# An antibody Fv against ribosomal protein bL21

The target was large ribosomal subunit protein bL21 (rplU) from Prochlorococcus marinus.

Target sequence: MAEKPAAKPKAAAAKAEAKDQSDSYAIVEASGQQFWLQPNRYYDLDRLQAAVDDTVTLENVLLIKDGKNDTTVGQPYVKGASVELKVMDHRRGPKIIVYKMRPKKKTRRKNGHRQELTRVMVQSISIDGKALS

Starting Fv, numbered sequentially along each chain: VH: QVQLQESGPGLVKPSQTLSLTCTVSGYSITSGYHWHWIRQHPGKGLEWIGSIYVSGGTDYNPSLKSLVTISADTSKNQFSLKLSSVTAADTAVYYCARSEWELTGYFDYWGQGTTVTVSS VL: DIQMTQSPSSVSASVGDRVTITCKASQAISSYVAWYQQKPGKAPEPLIYAASSLQSGVPSRFSGSGSGTDFTLTISSLQPEDFATYYCQQANSFPYTFGQGTKLEIK

Computed backbone of the complex, before any changes:
């Protein structure tokens, strides 16, 4: 779901072309991954323990773009920044089949793997308690 | 073959609660799909009302948030819409619809629709 | 809410014509756009999802394109069964919203 993570260090702008097409976004760290979050969009994270319809707050915010202001880059995290999420759904992801290929036993062992996921809806992106959207 | 069928009263009086049910056949409503209610107003077009997800979570159009409830009855393979305090503005054709989990918000199957008129 | 504005509101065309319908979003929505066809008295039917992906069973004369705010549905050679109303819809963020529709009529 997340499309274009800002892979750049703290000194660089997160997204060069976002200013005219998007008001606000945040880049957060969750489960060792970075997510480029916009308000009112859903994203799939590694399974969270929160119940469906509960609110989860992420505070590991690496970068915030305020649609009217310049980008704020964390060192490593932006102080006072948070992203409020609503849990939409929990699910196992698509089954991924891992084969071991051998000359006479191409499918002797077939290991299914499904990543456990939580779908969340971004409710707000905030700095010091003030929503940016 | 997936089939969705709306049912409920066609006429509702103002201030009452509109109650509709979507019956799903061809597979279980718990099979990894998302379920939606959408209505089409005379002359105003299509409006998403809300969704219910496999694990029971819901999301609603903010314009209807305090008035709408969507629920599921897995034993009957149905999901339902309740819209309270209706007015003439709620007169519309009501559709239930489906999305695949990976493509939610893309409505790949629709019911036939049921006309609801809100009138004294 | 993201407003989806379709253009034109109606179009008259002949069988065999190429028809283009556009849809503009009030803010960037990446490629999260669907297109539907609706004939009188029937539910909308999906044509395109994710801006350009053809729904299963939809004829190849239908195509979609666009990203960001500007999206296009094209019918490359109009057939008699294509006279209908067409809607775009954004799936980027809640609430999901639809364009006001484009009526395609026989000339």

Every structure and binding outcome here was predicted by computation, and none was measured.

## Heavy CDRs 1 and 2 beside target M88 and D89

The first variant combined H to Y at heavy position 34, G to S at heavy position 57 and A to G at light position 28. Once these were in the sequence, predicted affinity was higher than at the start.

In CDR1, heavy H34 had hydrogen-bonded to target D89, whereas the longer tyrosine bonded to target R119 and lay against it. In CDR2, heavy G57 had only grazed the target, whereas serine offered a hydroxyl, bonding to target D53 and resting against M88. Light position 28 made no lasting contact in either form.

The Fv also shifted. Heavy S55 traded its bonds to target D89 for one to the M88 backbone, and heavy E102 lost its salt bridge to target R91. The heavy replacements seemed the likelier contributors, but none was tested alone. All three were carried forward in the parent sequence, the best design so far.

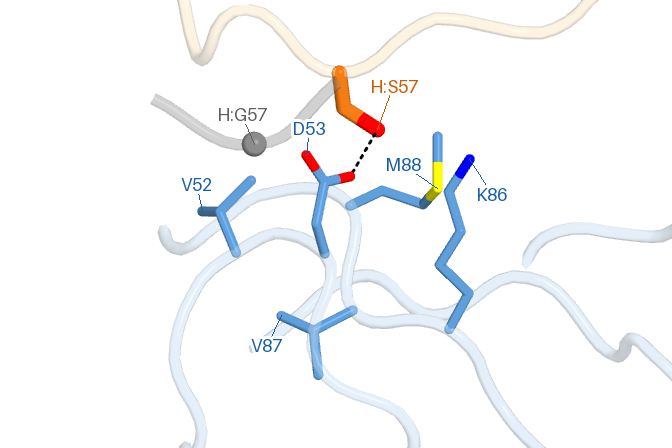
G to S at heavy position 57, with the old residue gray, the new one orange and target V52, D53, K86, V87 and M88 blue. Only one of the repeated predictions is pictured each time, with dashes for its possible hydrogen bonds; the description keeps to bonds found in a majority of the models.

The next variant carried Y to H at heavy position 34, S to G at heavy position 57 and T to A at heavy position 58; computed affinity decreased sharply relative to the parent sequence. No reliable pose emerged. The first two replacements removed side chains that had engaged target R119, D53 and M88. Heavy T58 had bonded to target K86 through its backbone, which alanine could also do, so any cost there may have involved loop shape. The three effects could not be separated.

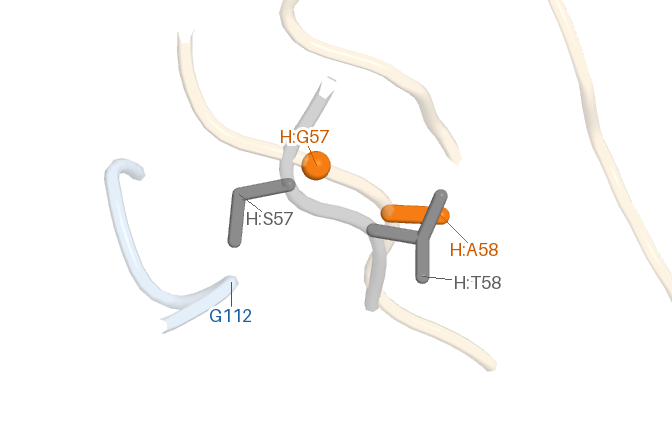
S to G at heavy position 57 and T to A at heavy position 58, with target G112 and the old binder laid onto the new pose.

With Y to H at heavy position 34 and S to T at light position 93, predicted binding went down steeply. Light S93, in CDR3, had nestled against target N40 and R41, while heavy Y34 held target R119. Threonine's extra methyl group might have crowded its site, or the missing tyrosine might have mattered more. The modelled complex was too uncertain to tell.

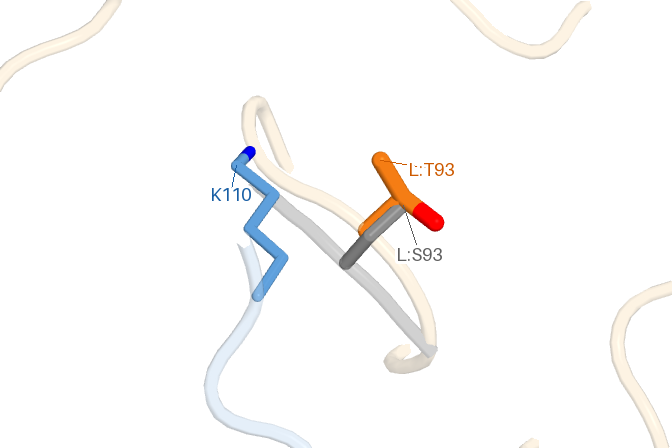
S to T at light position 93, with target K110 and the old binder overlaid on the new pose.

Once V to W at heavy position 54 was in the sequence, expected affinity was far lower. This CDR2 valine had made no steady contact, and with tryptophan the Fv could not be placed with confidence. Since valine had no contact to lose, the broad double ring may have fitted poorly or disturbed the loop.

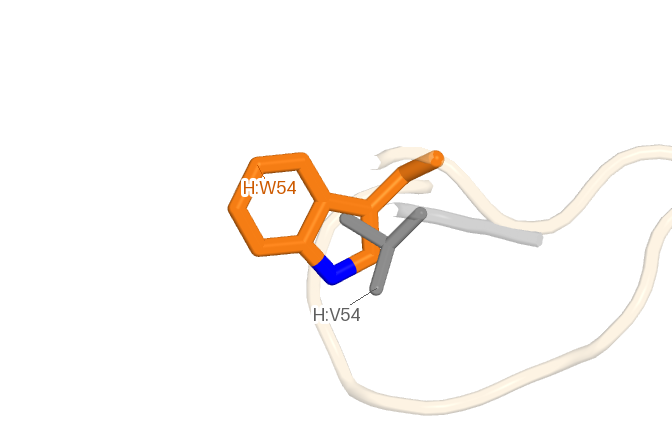
V to W at heavy position 54, with the old binder superimposed on the new pose.

Another variant made the replacement V to Y at heavy position 54; modelled affinity increased relative to the parent sequence. Where valine had been idle, tyrosine lay against target D89 and hydrogen-bonded to it and to the backbone of target H90. The pose shifted, and heavy Y34 gained packing against target M88. Given the tryptophan result, aromatic bulk alone was an unlikely explanation. A narrower ring tipped with a hydroxyl probably suited this polar stretch of strand. Heavy Y54 joined the parent sequence.

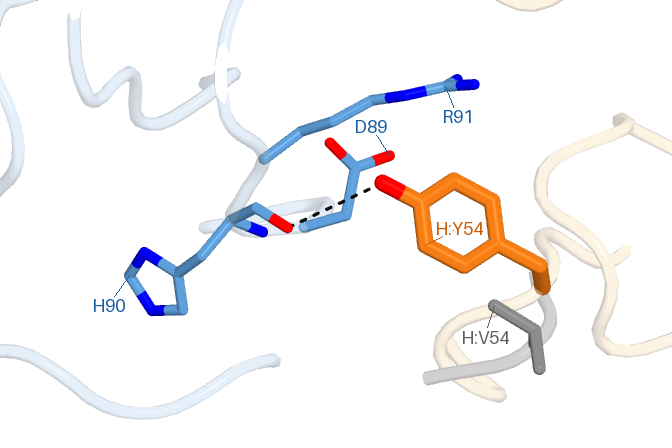
V to Y at heavy position 54, with target D89, H90 and R91.

## The CDR3 loops near target Y42

For Y to N at light position 96, predicted binding stayed about level. The tyrosine had only brushed target Y42, and the smaller asparagine made no lasting contact. Elsewhere, heavy W101 met target L117, light Q27 bonded to target D23, and the light G28 backbone bonded to target K19. These additions brought no clear net benefit, and the parent sequence kept its tyrosine.

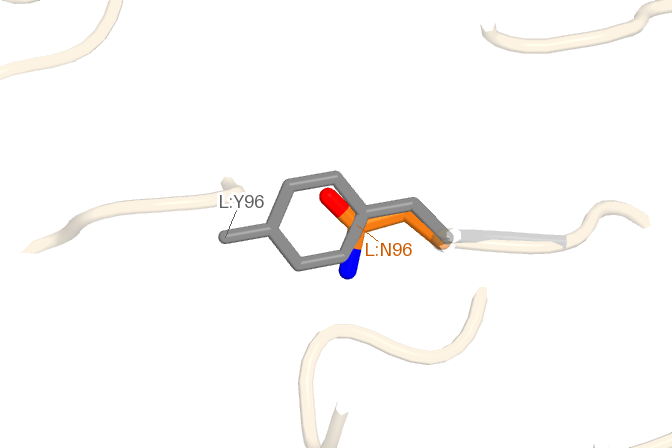
Y to N at light position 96, with the old binder laid onto the new pose.

Once T to F at heavy position 104 was in the sequence, computed affinity was essentially unchanged. Threonine had touched target Y42 and hydrogen-bonded to target R119. Phenylalanine, lacking a hydroxyl, gave up that bond but reached both Y42 and M88 on the target. In the shifted pose, heavy E100, W101 and L103 met target K4, L117 and P5, respectively, while heavy Y34 left target M88. Gains and losses apparently cancelled, and the replacement was not kept.

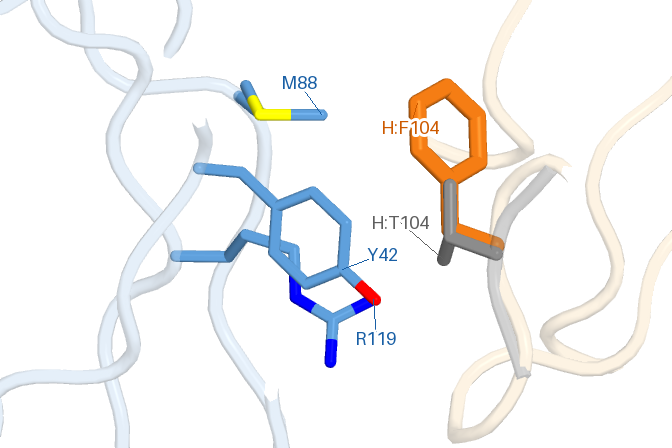
T to F at heavy position 104, with target Y42, M88 and R119 and the old binder overlaid on the new pose.

## The light CDR1 and heavy CDR2 flanks

The following variant carried G to K at light position 28; predicted affinity fell far below that of the parent sequence. The glycine had no steady partner, and the lysine variant had no dependable pose, so contacts did not explain the drop. An added positive charge near a target rich in lysine and arginine was one possible cause.

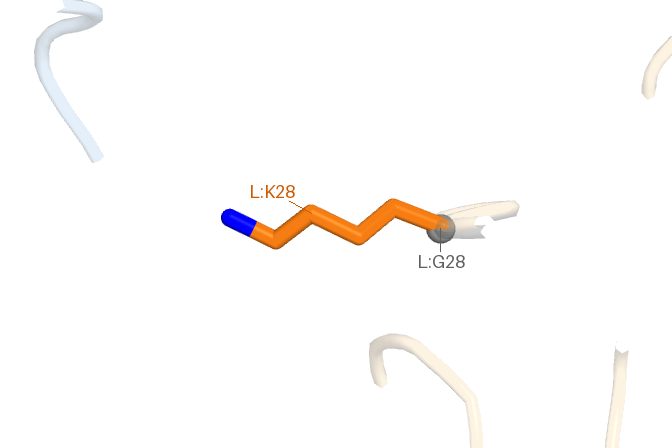
G to K at light position 28, with the old binder superimposed on the new pose.

With S to E at heavy position 57, modelled binding went down greatly. Serine had bonded to target D53 and sat against M88, while the glutamate variant found no convincing placement. Both glycine and serine had been accommodated here, suggesting that a longer, negatively charged side chain was crowded or repelled by the target's aspartate.

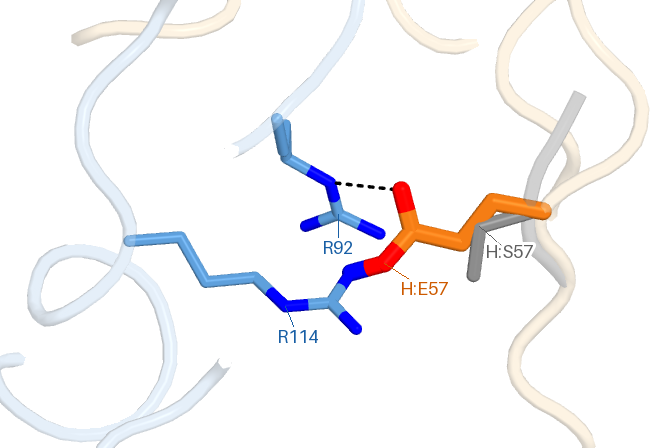
S to E at heavy position 57, with target R92 and R114 and the old binder laid onto the new pose.

## Heavy CDR3 between target Y42 and R119

Once T to V at heavy position 104 was in the sequence, expected affinity was lower. Valine has nearly the shape of threonine, with a methyl in place of the hydroxyl. It stayed against target Y42 but lost the bond to R119, and heavy Y34 again left target M88. Heavy Y53 and D59 gained hydrogen bonds to target Y42, with Y53 also leaning on it, but these apparently did not compensate.

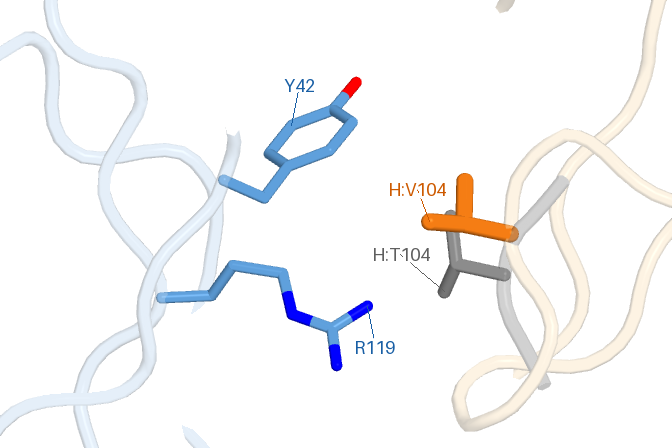
T to V at heavy position 104, with target Y42 and R119.

A further variant carried T to L at heavy position 104; computed affinity increased relative to the parent sequence. Leucine likewise lay against target Y42 without bonding to R119. The pose shifted, and heavy Y34 lost its packing against target M88.

The contacts alone did not explain why leucine outdid valine and phenylalanine. Perhaps it filled the space well enough to repay the lost hydrogen bond, where valine was too short and the rigid ring only broke even. Heavy L104 entered the parent sequence.

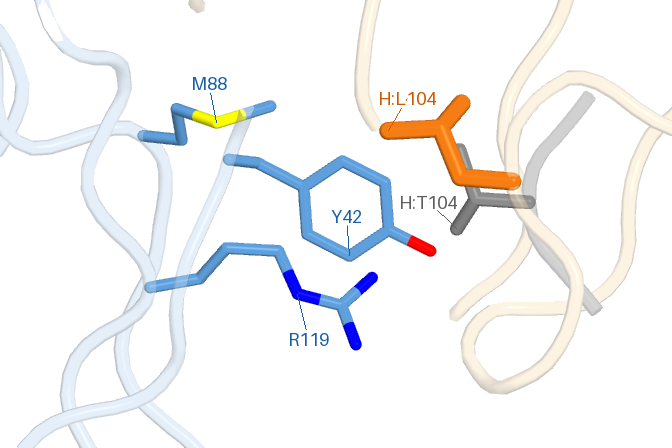
T to L at heavy position 104, with target Y42, M88 and R119.

## Light CDR3 and the heavy chain's polar contacts

For S to D at light position 93, predicted binding went down sharply. Serine had fitted against target N40 and R41, and aspartate left the complex without a trustworthy pose. A nearby arginine does not guarantee a salt bridge, because a carboxylate needs the right geometry to repay shedding its water. Together with the earlier threonine variant, which had a second replacement, this hinted at a site suited to a small, neutral residue.

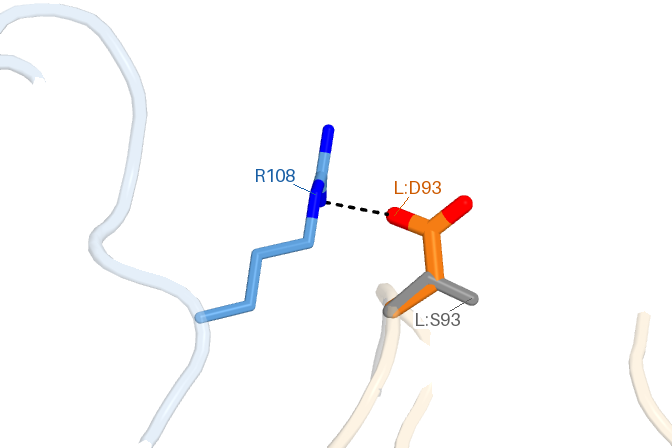
S to D at light position 93, with target R108 and the old binder overlaid on the new pose.

Once Y to H at heavy position 34 and S to I at light position 30 were in the sequence, modelled affinity was lower. Heavy Y34 had by now been bonding to both D89 and R119 on the target, and histidine kept only R119. Light position 30, in CDR1, had no steady contact before or after.

As the pose moved, heavy G32 lost its bond to target R91, and heavy S57 and T58 lost theirs to target K86. In exchange, heavy S57 met target M88, heavy W101 met target L117, and heavy E102 regained its salt bridge to target R91. The histidine was the likelier cause of the decline, although it was never tested alone.

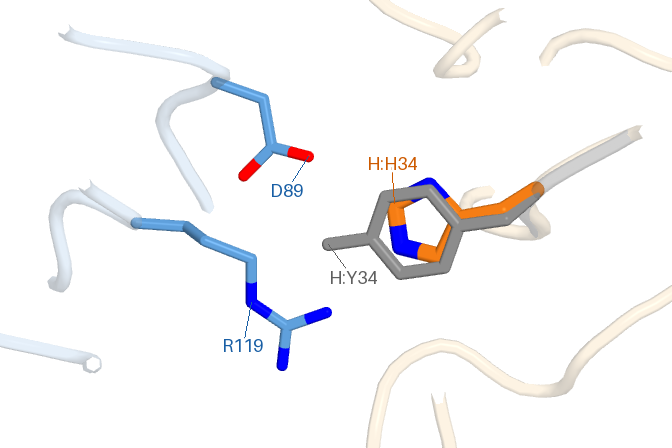
Y to H at heavy position 34, with target D89 and R119 and the old binder superimposed on the new pose.

The next variant carried N to W at light position 92; expected affinity decreased greatly relative to the parent sequence. The asparagine had bonded to target R41 through its backbone, and no credible pose formed with tryptophan. A backbone bond depends on where the loop sits, so the large ring may have displaced light CDR3.

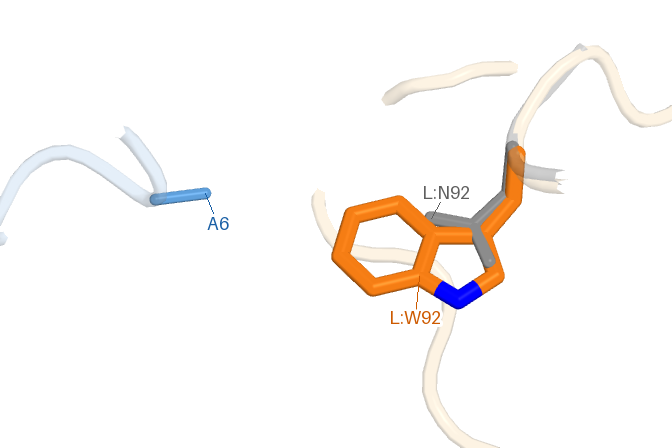
N to W at light position 92, with target A6 and the old binder laid onto the new pose.

With D to R at heavy position 59, predicted binding went far down. This CDR2 aspartate had formed a salt bridge with target K86. The new pose was too uncertain to interpret, but reversing the charge plausibly turned attraction into repulsion.

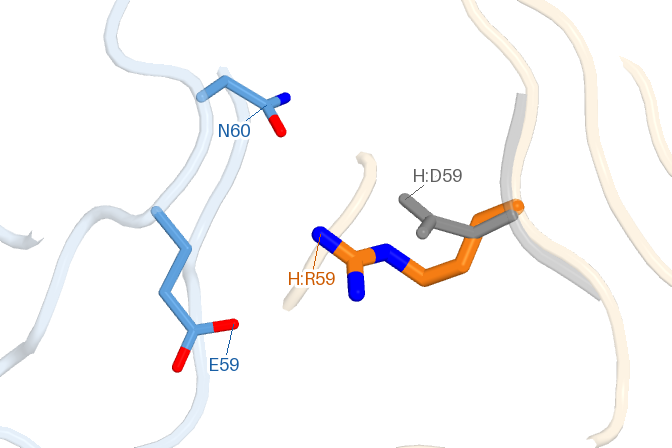
D to R at heavy position 59, with target E59 and N60 and the old binder overlaid on the new pose.

## The interface as a whole

The best design carried heavy Y34, Y54, S57 and L104 together with light G28. It was predicted to bind far better than the start, with moderate confidence in its modelled interface.

Final sequence: VH: QVQLQESGPGLVKPSQTLSLTCTVSGYSITSGYYWHWIRQHPGKGLEWIGSIYYSGSTDYNPSLKSLVTISADTSKNQFSLKLSSVTAADTAVYYCARSEWELLGYFDYWGQGTTVTVSS VL: DIQMTQSPSSVSASVGDRVTITCKASQGISSYVAWYQQKPGKAPEPLIYAASSLQSGVPSRFSGSGSGTDFTLTISSLQPEDFATYYCQQANSFPYTFGQGTKLEIK

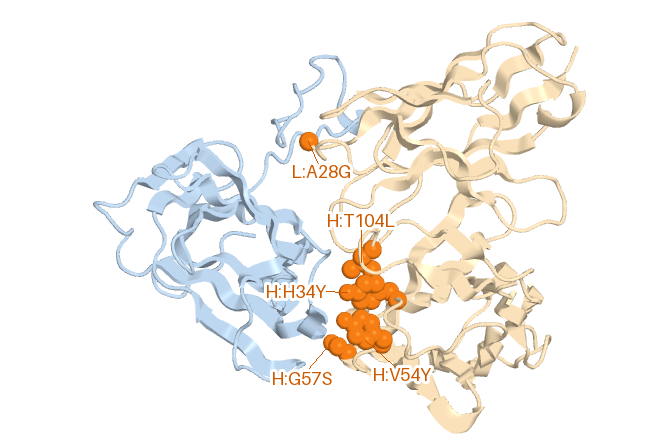
The whole final complex, with the target pale blue, the binder pale orange and the side chains that differ from the start as orange spheres.

The predictions favored a heavy chain that met the target strand from K86 to R91, and nearby R119, with aromatic rings and hydrogen-bonding groups. Heavy Y34 and W101 each engaged target D89 and R119, while heavy Y53 and Y54 covered target M88 and D89. Small polar residues suited heavy positions 55 and 57, beside target V52 and D53. Target K86 was held by an acidic side chain at heavy 59, along with heavy S57 and the T58 backbone.

Against target Y42, the predictions preferred leucine at heavy 104 over threonine, valine or phenylalanine. On the light chain, the favored design held target N40 and R41 with Y32, N92, S93 and F94, the last also lying against target M121.

The models argued against tryptophan at heavy 54 or light 92, acidic side chains at heavy 57 or light 93, and basic ones at heavy 59 or light 28. Less certainly, they also disfavored histidine at heavy 34.